# Designing an antibody Fv against a DsrE family protein

The target was a DsrE family protein from Actinomycetota.

Target sequence: MKILYLGITGASDPTRASIPLHVAANGSVEAGQECAVVLAGDATELVSRETAERVEGVGVPPAKELFQKLLDHQVPVYV

Starting Fv (heavy chain H: and light chain L:, each numbered sequentially; target residues carry no prefix): VH: QVQLVQSGAEVKKPGASVKVSCKASGYSSSGSRVSWVRQAPGQGIEWMGWIEDLVDSANYAQKVQGRVTMTTDRSTSTAYMDLRSLRSDDTAVYYCARHPLIGSLSNFKSPGKMVWGQGTTVTVSS VL: DVVMTQSPLSLPVTLGQPASISCRSSQSPLHSNGNNYRNWFQQRPGQSPRRLIYKVSNRSSGVPDRFSGSGSGTDFTLKISRVEAEDVGFYYCMQRLVRYSTFGGGTKVEIK

A model of the two together, with the target as the first chain:
């Protein structure tokens, strides 16, 4: 089973921005479920080192940590 | 198209350090993994590590852990591999390889193709 | 660590004939979260390596369709359906894990 996660929220709402990344990295990857992430709209700004370092939602890991996990596991990320 | 150009050959003594550069020429997109491998004379390919430039995160082979640092400079589109405390068995050709990790919405098949540098010969002799 | 064992170490072939190279890893393939990252690389004499096959059976861009990859469990195989003169060189299997990669010892392909 394959899952596609869609993120559309940018850094103005750090928690919402992080949720698709968090569920992909700490949900699907941990469950051994094949997945991919699409970032569109305002979420495209998350694909920058400066923005990824600054985004930290409430109750979720920082976006940099989430991206690191996705990239280490070669989860496809599309922008 | 992206091409990777590595720095020139180096001759070093044991105990010294070497820093090999790997510059992406042409247009380079963000979000790549740069891997480093080496090949001793007459030997096969040995993986040394990689760095993911979006998050500035590196993973190193156990054999070189503690002696190697991999970095990127996004302003110059250049990756670096710094190997310290050189020994004669570090003599090898060092290669970088770039694998884009971030794809485009217009192309869901893959982020892109893997490209290799031309190699950098490092000779460590006492 | 994972050990990758290739066979044969040397493979003399006749032009136009098929060739097959096997690779065995010492551990089972990555579990479901790690995907199946078994690759094949070609290194022509005096050149940088290039990737032929990724994720078991996918050809990299620009690789002729005479190259194919397959495998299950700890075993995977590179096949060349009809060997051409340009196929001379070394071939390496590789398995990428989450935090490291391991190459096989290599197979020299040469024309009889």
């Amino acid at each position: 089973m394959k899952i596609l996660y869609l993120g559309i929220t940018g850094a103005s709402d750090p928690t919402r921005a992080s949720i698709p990344l968090h569920v992909a990295a700490n949900g699907s990857v941990e469950a051994g479920q094949e997945c991919a992430v699409v970032l569109a709209g305002d979420a495209t700004e998350l694909v920058s080192r400066e923005t990824a370092e600054r985004v930290e939602g409430v109750g979720v890991p920082p976006a940099k940590e989430l991206f690191q996990k996705l990239l280490d596991h070669q989860v496809p990320v599309y922008v | 198209q992206v091409q990777l150009v590595q720095s020139g050959a180096e001759v070093k003594k044991p105990g010294a350090s070497v820093k090999v550069s790997c510059k992406a020429s042409g247009y380079s997109s963000s979000g790549s993994r740069v891997s480093w491998v080496r090949q001793a004379p007459g030997q096969g390919i040995e993986w040394m590590g990689w760095i993911e430039d979006l998050v500035d995160s590196a993973n190193y082979a156990q054999k070189v852990q503690g002696r190697v640092t991999m970095t990127t400079d996004r302003s110059t589109s250049t990756a670096y591999m710094d190997l310290r405390s050189l020994r004669s068995d570090d003599t090898a050709v060092y290669y970088c390889a770039r694998h884009p990790l971030i794809g485009s919405l217009s192309n869901f098949k893959s982020p892109g193709k893997m490209v290799w540098g031309q190699g950098t010969t490092v000779t460590v002799s006492s | 660590d994972v050990v990758m064992t290739q066979s044969p170490l040397s493979l003399p072939v006749t032009l136009g004939q098929p060739a097959s190279i096997s690779c065995r890893s010492s551990q089972s393939p990555l579990h479901s979260n790690g995907n199946n990252y078994r690759n094949w690389f070609q290194q022509r004499p005096g050149q940088s390596p290039r990737r032929l096959i990724y994720k078991v059976s996918n050809r990299s861009s620009g690789v002729p369709d005479r190259f194919s990859g397959s495998g299950s469990g700890t075993d995977f195989t590179l096949k060349i359906s009809r060997v051409e003169a340009e196929d001379v060189g070394f071939y390496y299997c590789m398995q990428r894990l989450v935090r490291y990669s391991t190459f096989g010892g290599g197979t020299k392909v040469e024309i009889k």

Every structure and effect described here came from computational prediction, not from measurement.

## The Leu71 and Asp72 patch

Trial 1 combined H:R33H and H:N107T. H:Arg33 had grazed the target's Leu71, Asp72 and Gln74, while H:Asn107 had no steady contact. The swaps were predicted to make the binder less sticky than the starting design, which remained the reference, or best design so far. The variant had no reliable pose, so the cause was unclear.

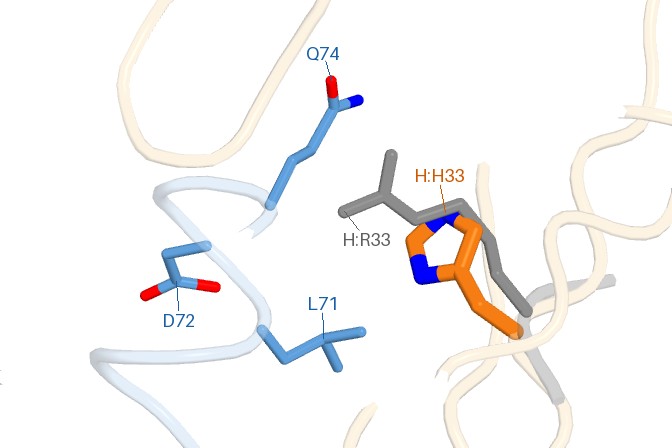
H:R33H near Leu71, Asp72 and Gln74, with the old side chain gray, the new one orange and target residues blue. The close-ups each come from a single predicted structure, whose polar contacts are dashed; a bond that most other predictions lack is treated as absent in the text.

Trial 2 made H:E52D, H:L101Y and H:S110R. H:Glu52 and H:Leu101 had both rested on Leu71, the glutamate close to the like-charged Asp72, and H:Ser110 had no stable partner. This form was predicted to grip the target less tightly. H:Tyr101 still reached Leu71 and H:Arg110 brushed Tyr78, but the shorter H:Asp52 lost Leu71 without escaping Asp72. H:Leu54 also left Leu71, and this lost packing may have outweighed new salt bridges to Asp72 and Arg49.

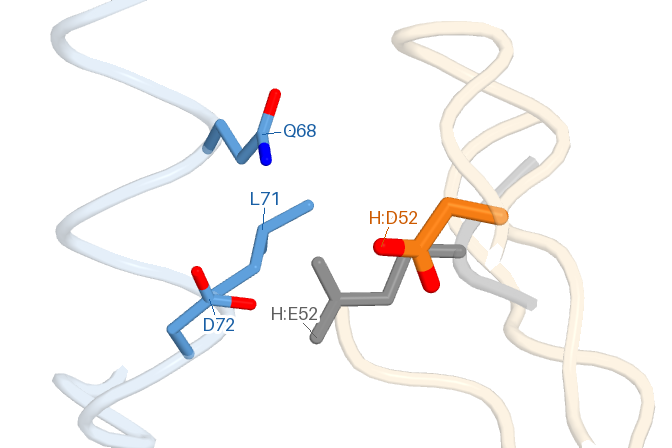
H:E52D beside Gln68, Leu71 and Asp72.

Trial 3 brought together H:R33L, H:S57H and L:N33W. H:Ser57 had hydrogen-bonded to Gln68, while H:Arg33 only skimmed the Leu71 patch and L:Asn33 only skimmed His73. Predicted binding was looser than the reference's. No dependable pose emerged, although histidine may have been too bulky to keep serine's bond.

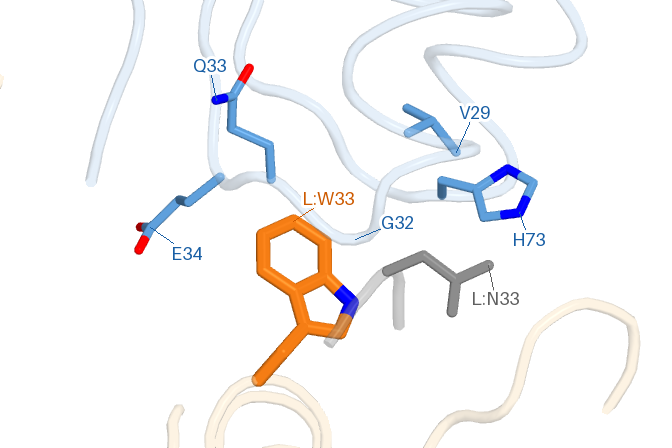
L:N33W, overlaid on the earlier design's pose, near Val29, Gly32, Gln33, Glu34 and His73.

## The Phe67 pocket and the Val77–Val79 strand

Trial 4 paired H:L54I with H:L105F. H:Leu54, in CDR-H2, had sat against Val47, Ser48, Phe67 and Leu71. H:Leu105, in CDR-H3, had packed against Val38, Ala40 and Val79 and made a backbone hydrogen bond with Val79. The pair left the binder less potent in the prediction. H:Phe105 kept those contacts and added Tyr78, but H:Ile54 retained only Leu71. Isoleucine branches close to the backbone and probably fitted the pocket poorly.

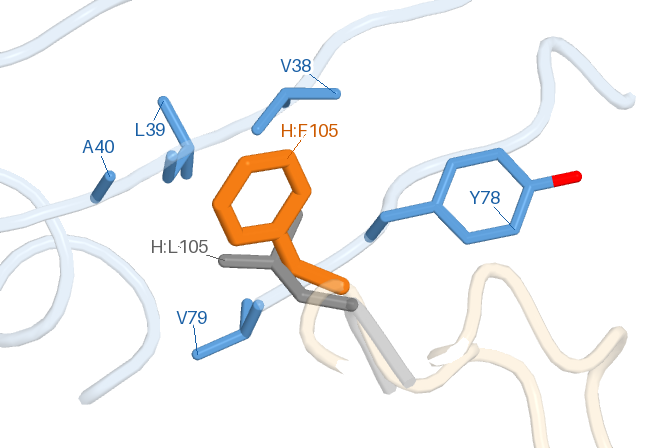
H:L105F among Val38, Leu39, Ala40, Tyr78 and Val79.

Trial 5 made H:L54F, H:G103V and L:R99Y. H:Leu54 had occupied that pocket, H:Gly103 had made backbone hydrogen bonds with Val77 and Val79, and L:Arg99 had no steady contact. The modeled complex suggested tighter binding, and all three swaps entered the reference. H:Phe54 kept leucine's partners and added Arg49 and Ala52. H:Val103 preserved the backbone pairing while packing against Tyr78, and L:Tyr99 settled against Asp72. A fuller pocket and valine's preference for strands were plausible reasons, though no swap was tested alone.

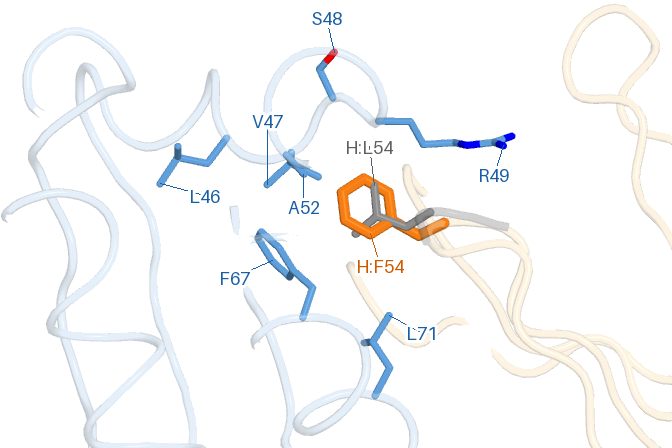
H:L54F among Leu46, Val47, Ser48, Arg49, Ala52, Phe67 and Leu71.

Trial 6 combined H:E52G, H:I102V, L:S32T and L:Y99W. H:Glu52 had touched Leu71 and bonded to the Asp72 backbone, and H:Ile102 had lain against Val47, Leu71 and Val77. L:Ser32 had hydrogen-bonded to His73, and L:Tyr99 had leaned on Asp72. The variant was predicted to be far less sticky. It could not be placed with confidence, but shrinking two side chains around Leu71 may have left a gap.

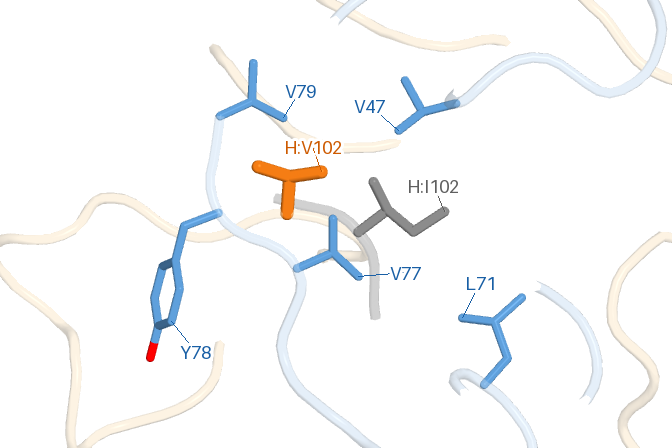
H:I102V near Val47, Leu71, Val77, Tyr78 and Val79.

## Arg49, Gln68 and their surroundings

Trial 7 made H:V55S, H:D56P, H:S57L and L:Y99G. H:Val55 had packed against Lys64, Phe67 and Gln68, H:Asp56 had formed a salt bridge with Arg49, H:Ser57 had bonded to Gln68, and L:Tyr99 had covered Asp72. This form's predicted grip was much weaker, and its pose was uncertain. The swaps removed nonpolar surface, a charge and a hydrogen-bonding hydroxyl together, so several losses could have contributed.

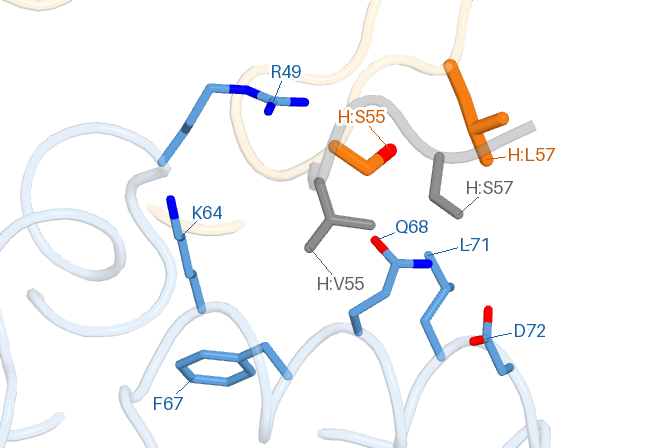
H:V55S and H:S57L near Arg49, Lys64, Phe67, Gln68, Leu71 and Asp72.

Trial 8 introduced H:E52Y, H:D56G and H:F108P. H:Glu52 had contacted Leu71 and the Asp72 backbone, H:Asp56 had paired with Arg49, and H:Phe108 had rested on Tyr78. Binding was predicted to be looser than the reference's. H:Tyr52 removed the charge repulsion and added packing and a hydrogen bond at Asp72. H:Gly56 gave up the salt bridge, and H:Pro108 still touched Tyr78. These mixed changes did not settle the cause, though proline may have strained CDR-H3.

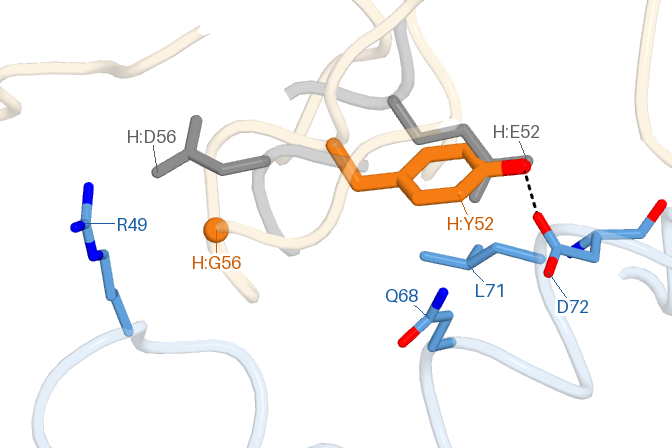
H:E52Y and H:D56G beside Arg49, Gln68, Leu71 and Asp72.

Trial 9 joined H:E52Y with H:S57D and H:L101Q. H:Glu52 and H:Leu101 had shared Leu71, and H:Ser57 had bonded to Gln68. Predicted potency fell sharply, and no trustworthy pose remained. Aspartate may have suited the Gln68 site poorly so near the acidic Asp72, and glutamine brought a long polar side chain to the nonpolar Leu71.

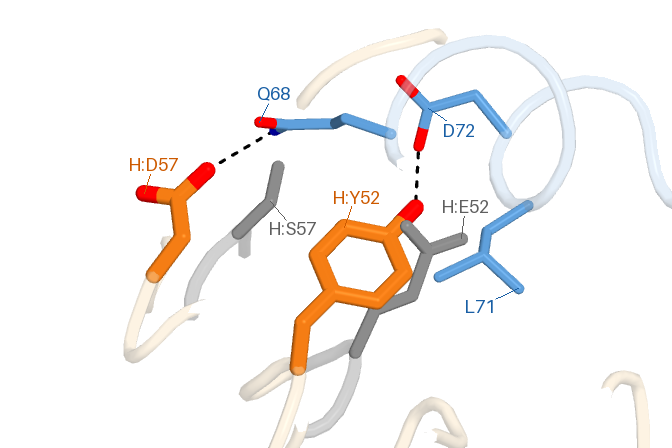
H:E52Y and H:S57D near Gln68, Leu71 and Asp72.

Trial 10 made H:D53Q, H:F54Q and H:F108Y. H:Asp53 had only grazed Arg49, H:Phe54 had filled the Phe67 pocket, and H:Phe108 had touched Tyr78. The modeling suggested much looser binding and gave no reliable pose. Placing a polar amide in a largely hydrophobic pocket was the likeliest cost.

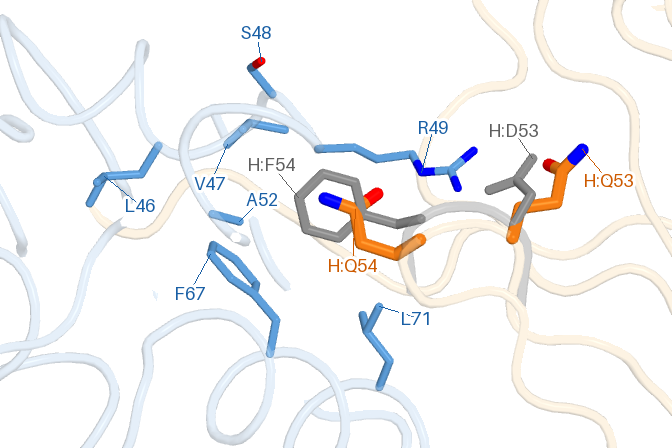
H:F54Q and H:D53Q, overlaid on the earlier design's pose, near Leu46, Val47, Ser48, Arg49, Ala52, Phe67 and Leu71.

Trial 11 combined H:D56Y, H:S57N, H:L105G and L:V98E. H:Asp56 and H:Ser57 had engaged Arg49 and Gln68, respectively. H:Leu105 had packed against Val38 and Tyr78 while bonding to the Val79 backbone, and L:Val98 had lain against Asp72 and His73. The binder came out far less sticky in the prediction, with its placement unresolved. Glycine would have stripped packing from the strand, and glutamate may have been repelled by Asp72.

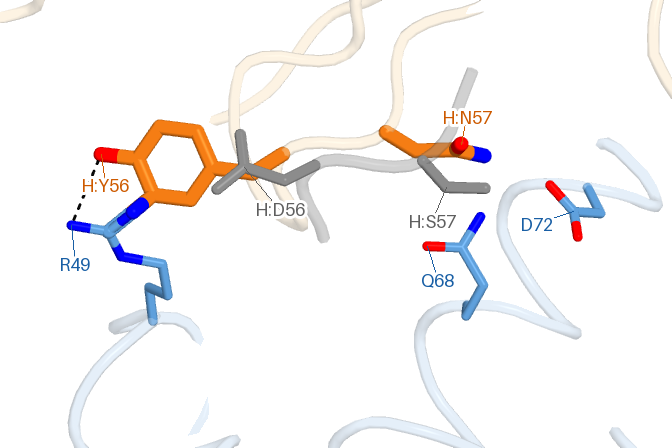
H:D56Y and H:S57N near Arg49, Gln68 and Asp72.

## The strand edge and the Lys64–Asp72 helix

Trial 12 made H:D53W, H:V103Y and H:S104V. H:Val103 had paired with the Val77 and Val79 backbone and touched Tyr78. H:Asp53 had only brushed Arg49, and H:Ser104 had brushed Tyr78 and Val79. This form was predicted to grip far less tightly. No pose was convincing, but the larger side chains may have crowded the interface, including the close approach that backbone pairing requires.

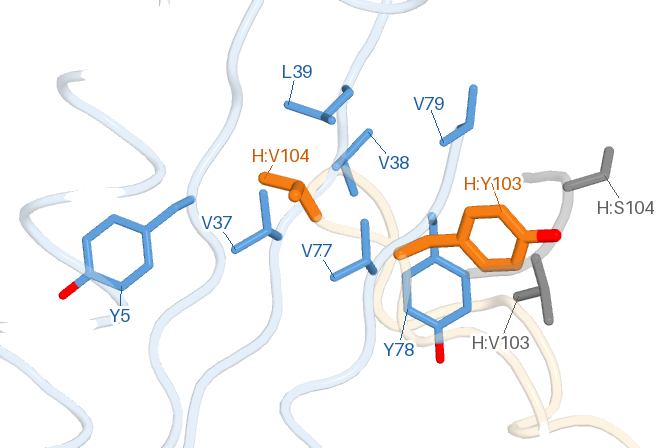
H:V103Y and H:S104V, overlaid on the earlier design's pose, near Tyr5, Val37, Val38, Leu39, Val77, Tyr78 and Val79.

Trial 13 combined H:E52Y, H:V55L, H:D56G and H:S104P. H:Glu52 had sat by Leu71 and Asp72, and H:Val55 against Lys64, Phe67 and Gln68. H:Asp56 had paired with Arg49, while H:Ser104 had skimmed the strand. Predicted binding was tighter, and all four swaps joined the reference. H:Tyr52 packed against Gln68, Leu71 and Asp72 and hydrogen-bonded to Asp72, while H:Leu55 traded Lys64 for Leu71. H:Gly56 and H:Pro104 made only glancing contact, so the salt bridge appeared dispensable. Trial 8 had shared H:E52Y and H:D56G, which pointed to H:Leu55, H:Pro104 or the retained H:Phe108 as the difference.

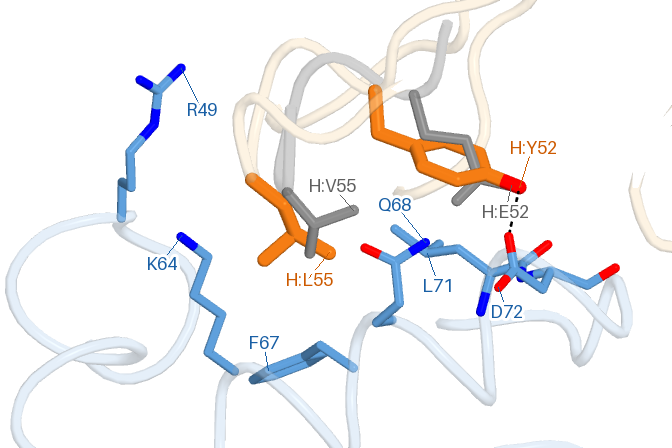
H:V55L and H:E52Y beside Arg49, Lys64, Phe67, Gln68, Leu71 and Asp72.

Trial 14 paired H:D53E with H:S57T. H:Asp53 had made a backbone hydrogen bond to Arg49, and H:Ser57 had bonded to Gln68. The pair raised predicted potency and was carried forward. H:Glu53 kept the backbone bond, while H:Thr57 both bonded to Gln68 and packed against it. Threonine's methyl probably added contact without sacrificing the small hydroxyl side chain that the other replacements at this position had discarded.

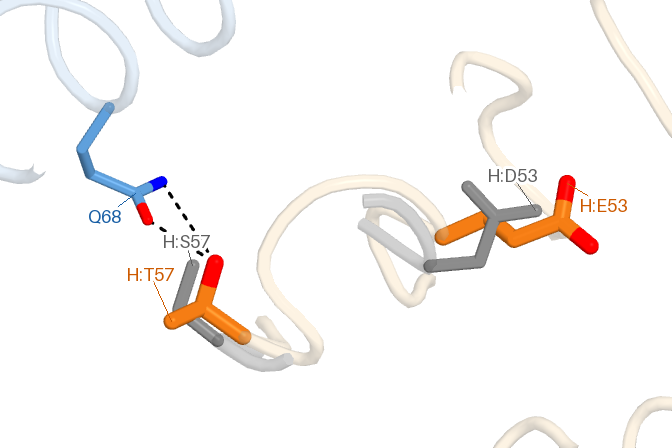
H:S57T and H:D53E, with the target's Gln68.

Trial 15 made H:H99E and H:L101T. H:His99 had no steady target contact, and H:Leu101 had rested on Leu71. The modeled complex suggested tighter binding, and this variant became the reference. H:Thr101 still touched Leu71, and H:Glu99 found no lasting partner. H:Tyr52 lost its hold on Asp72 and H:Ile102 left Leu71, so the contacts did not explain the gain.

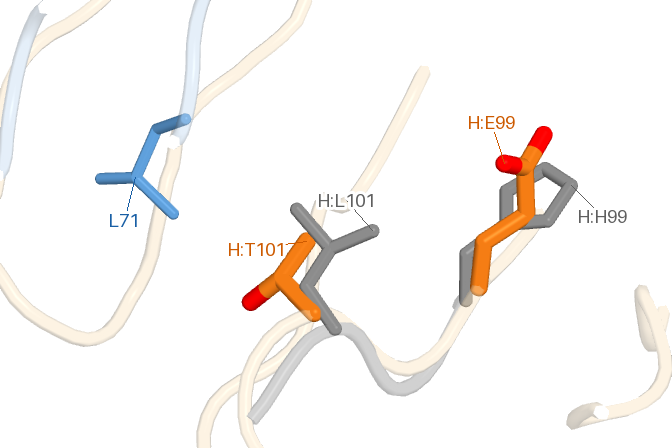
H:L101T and H:H99E, with the target's Leu71.

Trial 16 combined H:F54Y, H:G56L and H:T101I. H:Phe54 had packed against Val47, Ser48 and Phe67 and made a backbone hydrogen bond to Arg49. H:Gly56 had grazed Arg49, and H:Thr101 had touched Leu71. The binder was predicted to be far less sticky. H:Tyr54 stayed in the pocket, H:Leu56 met Arg49 and H:Ile101 kept Leu71, but the backbone bonds from H:53 and H:54 to Arg49 vanished. The added hydroxyl or the loss of glycine's flexibility may have shifted the loop.

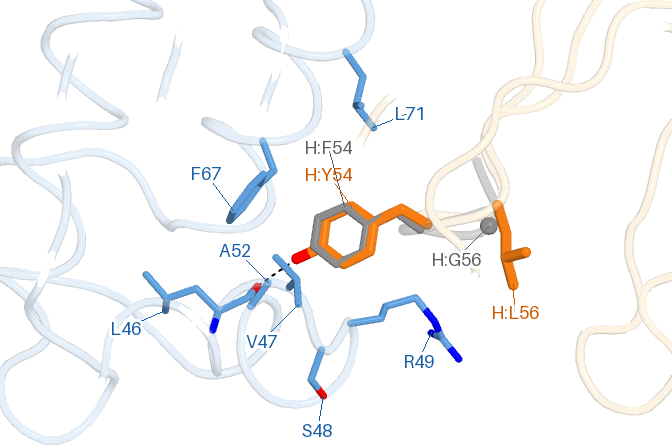
H:F54Y and H:G56L near Leu46, Val47, Ser48, Arg49, Ala52, Phe67 and Leu71.

## The whole interface

The best design came from trial 15 and carried the swaps of trials 5, 13, 14 and 15. It had a confidently modeled interface and was predicted to bind far better than the start.

Final sequence: VH: QVQLVQSGAEVKKPGASVKVSCKASGYSSSGSRVSWVRQAPGQGIEWMGWIYEFLGTANYAQKVQGRVTMTTDRSTSTAYMDLRSLRSDDTAVYYCAREPTIVPLSNFKSPGKMVWGQGTTVTVSS VL: DVVMTQSPLSLPVTLGQPASISCRSSQSPLHSNGNNYRNWFQQRPGQSPRRLIYKVSNRSSGVPDRFSGSGSGTDFTLKISRVEAEDVGFYYCMQRLVYYSTFGGGTKVEIK

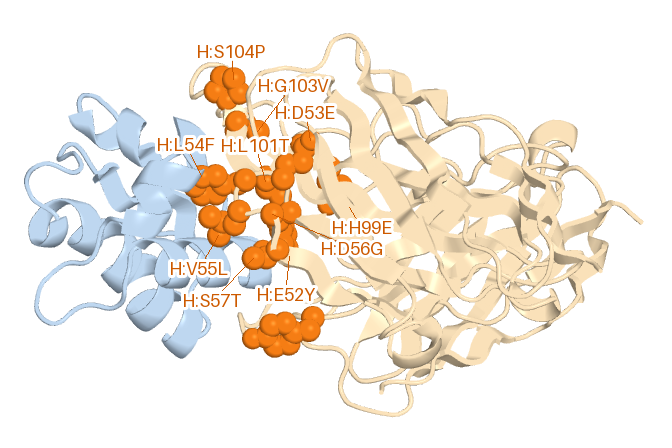
The final complex, with the target pale blue, the binder pale orange and side chains that differ from the start as orange spheres.

Because swaps always came in groups, the preferences at single positions remained inferences. In CDR-H2, the predictions favored phenylalanine at H:54 for the Val47 and Phe67 pocket, leucine at H:55 along the helix, and a small hydroxyl side chain, best threonine, at H:57 for Gln68. Tyrosine at H:52 and glycine at H:56 suited this setting, with Arg49 held by backbone bonds from H:Glu53 and H:Phe54.

In CDR-H3, they favored backbone pairing of H:Val103 and H:Leu105 with the Val77–Val79 strand, supported by nonpolar packing from those residues, H:Ile102 and H:Phe108, with a compact H:Thr101 on Leu71. The light chain covered Asp72 and His73 with L:Val98 and L:Tyr99, hydrogen-bonded along Asp72–Gln74 through L:His31, L:Ser32, L:Asn33 and L:Arg96, and paired L:Lys55 with Glu34.

The predictions disfavored variants with isoleucine or polar groups at H:54, larger or charged residues at H:57, a bulky ring at H:103, glycine at H:52 or H:105, or an added acid facing Asp72.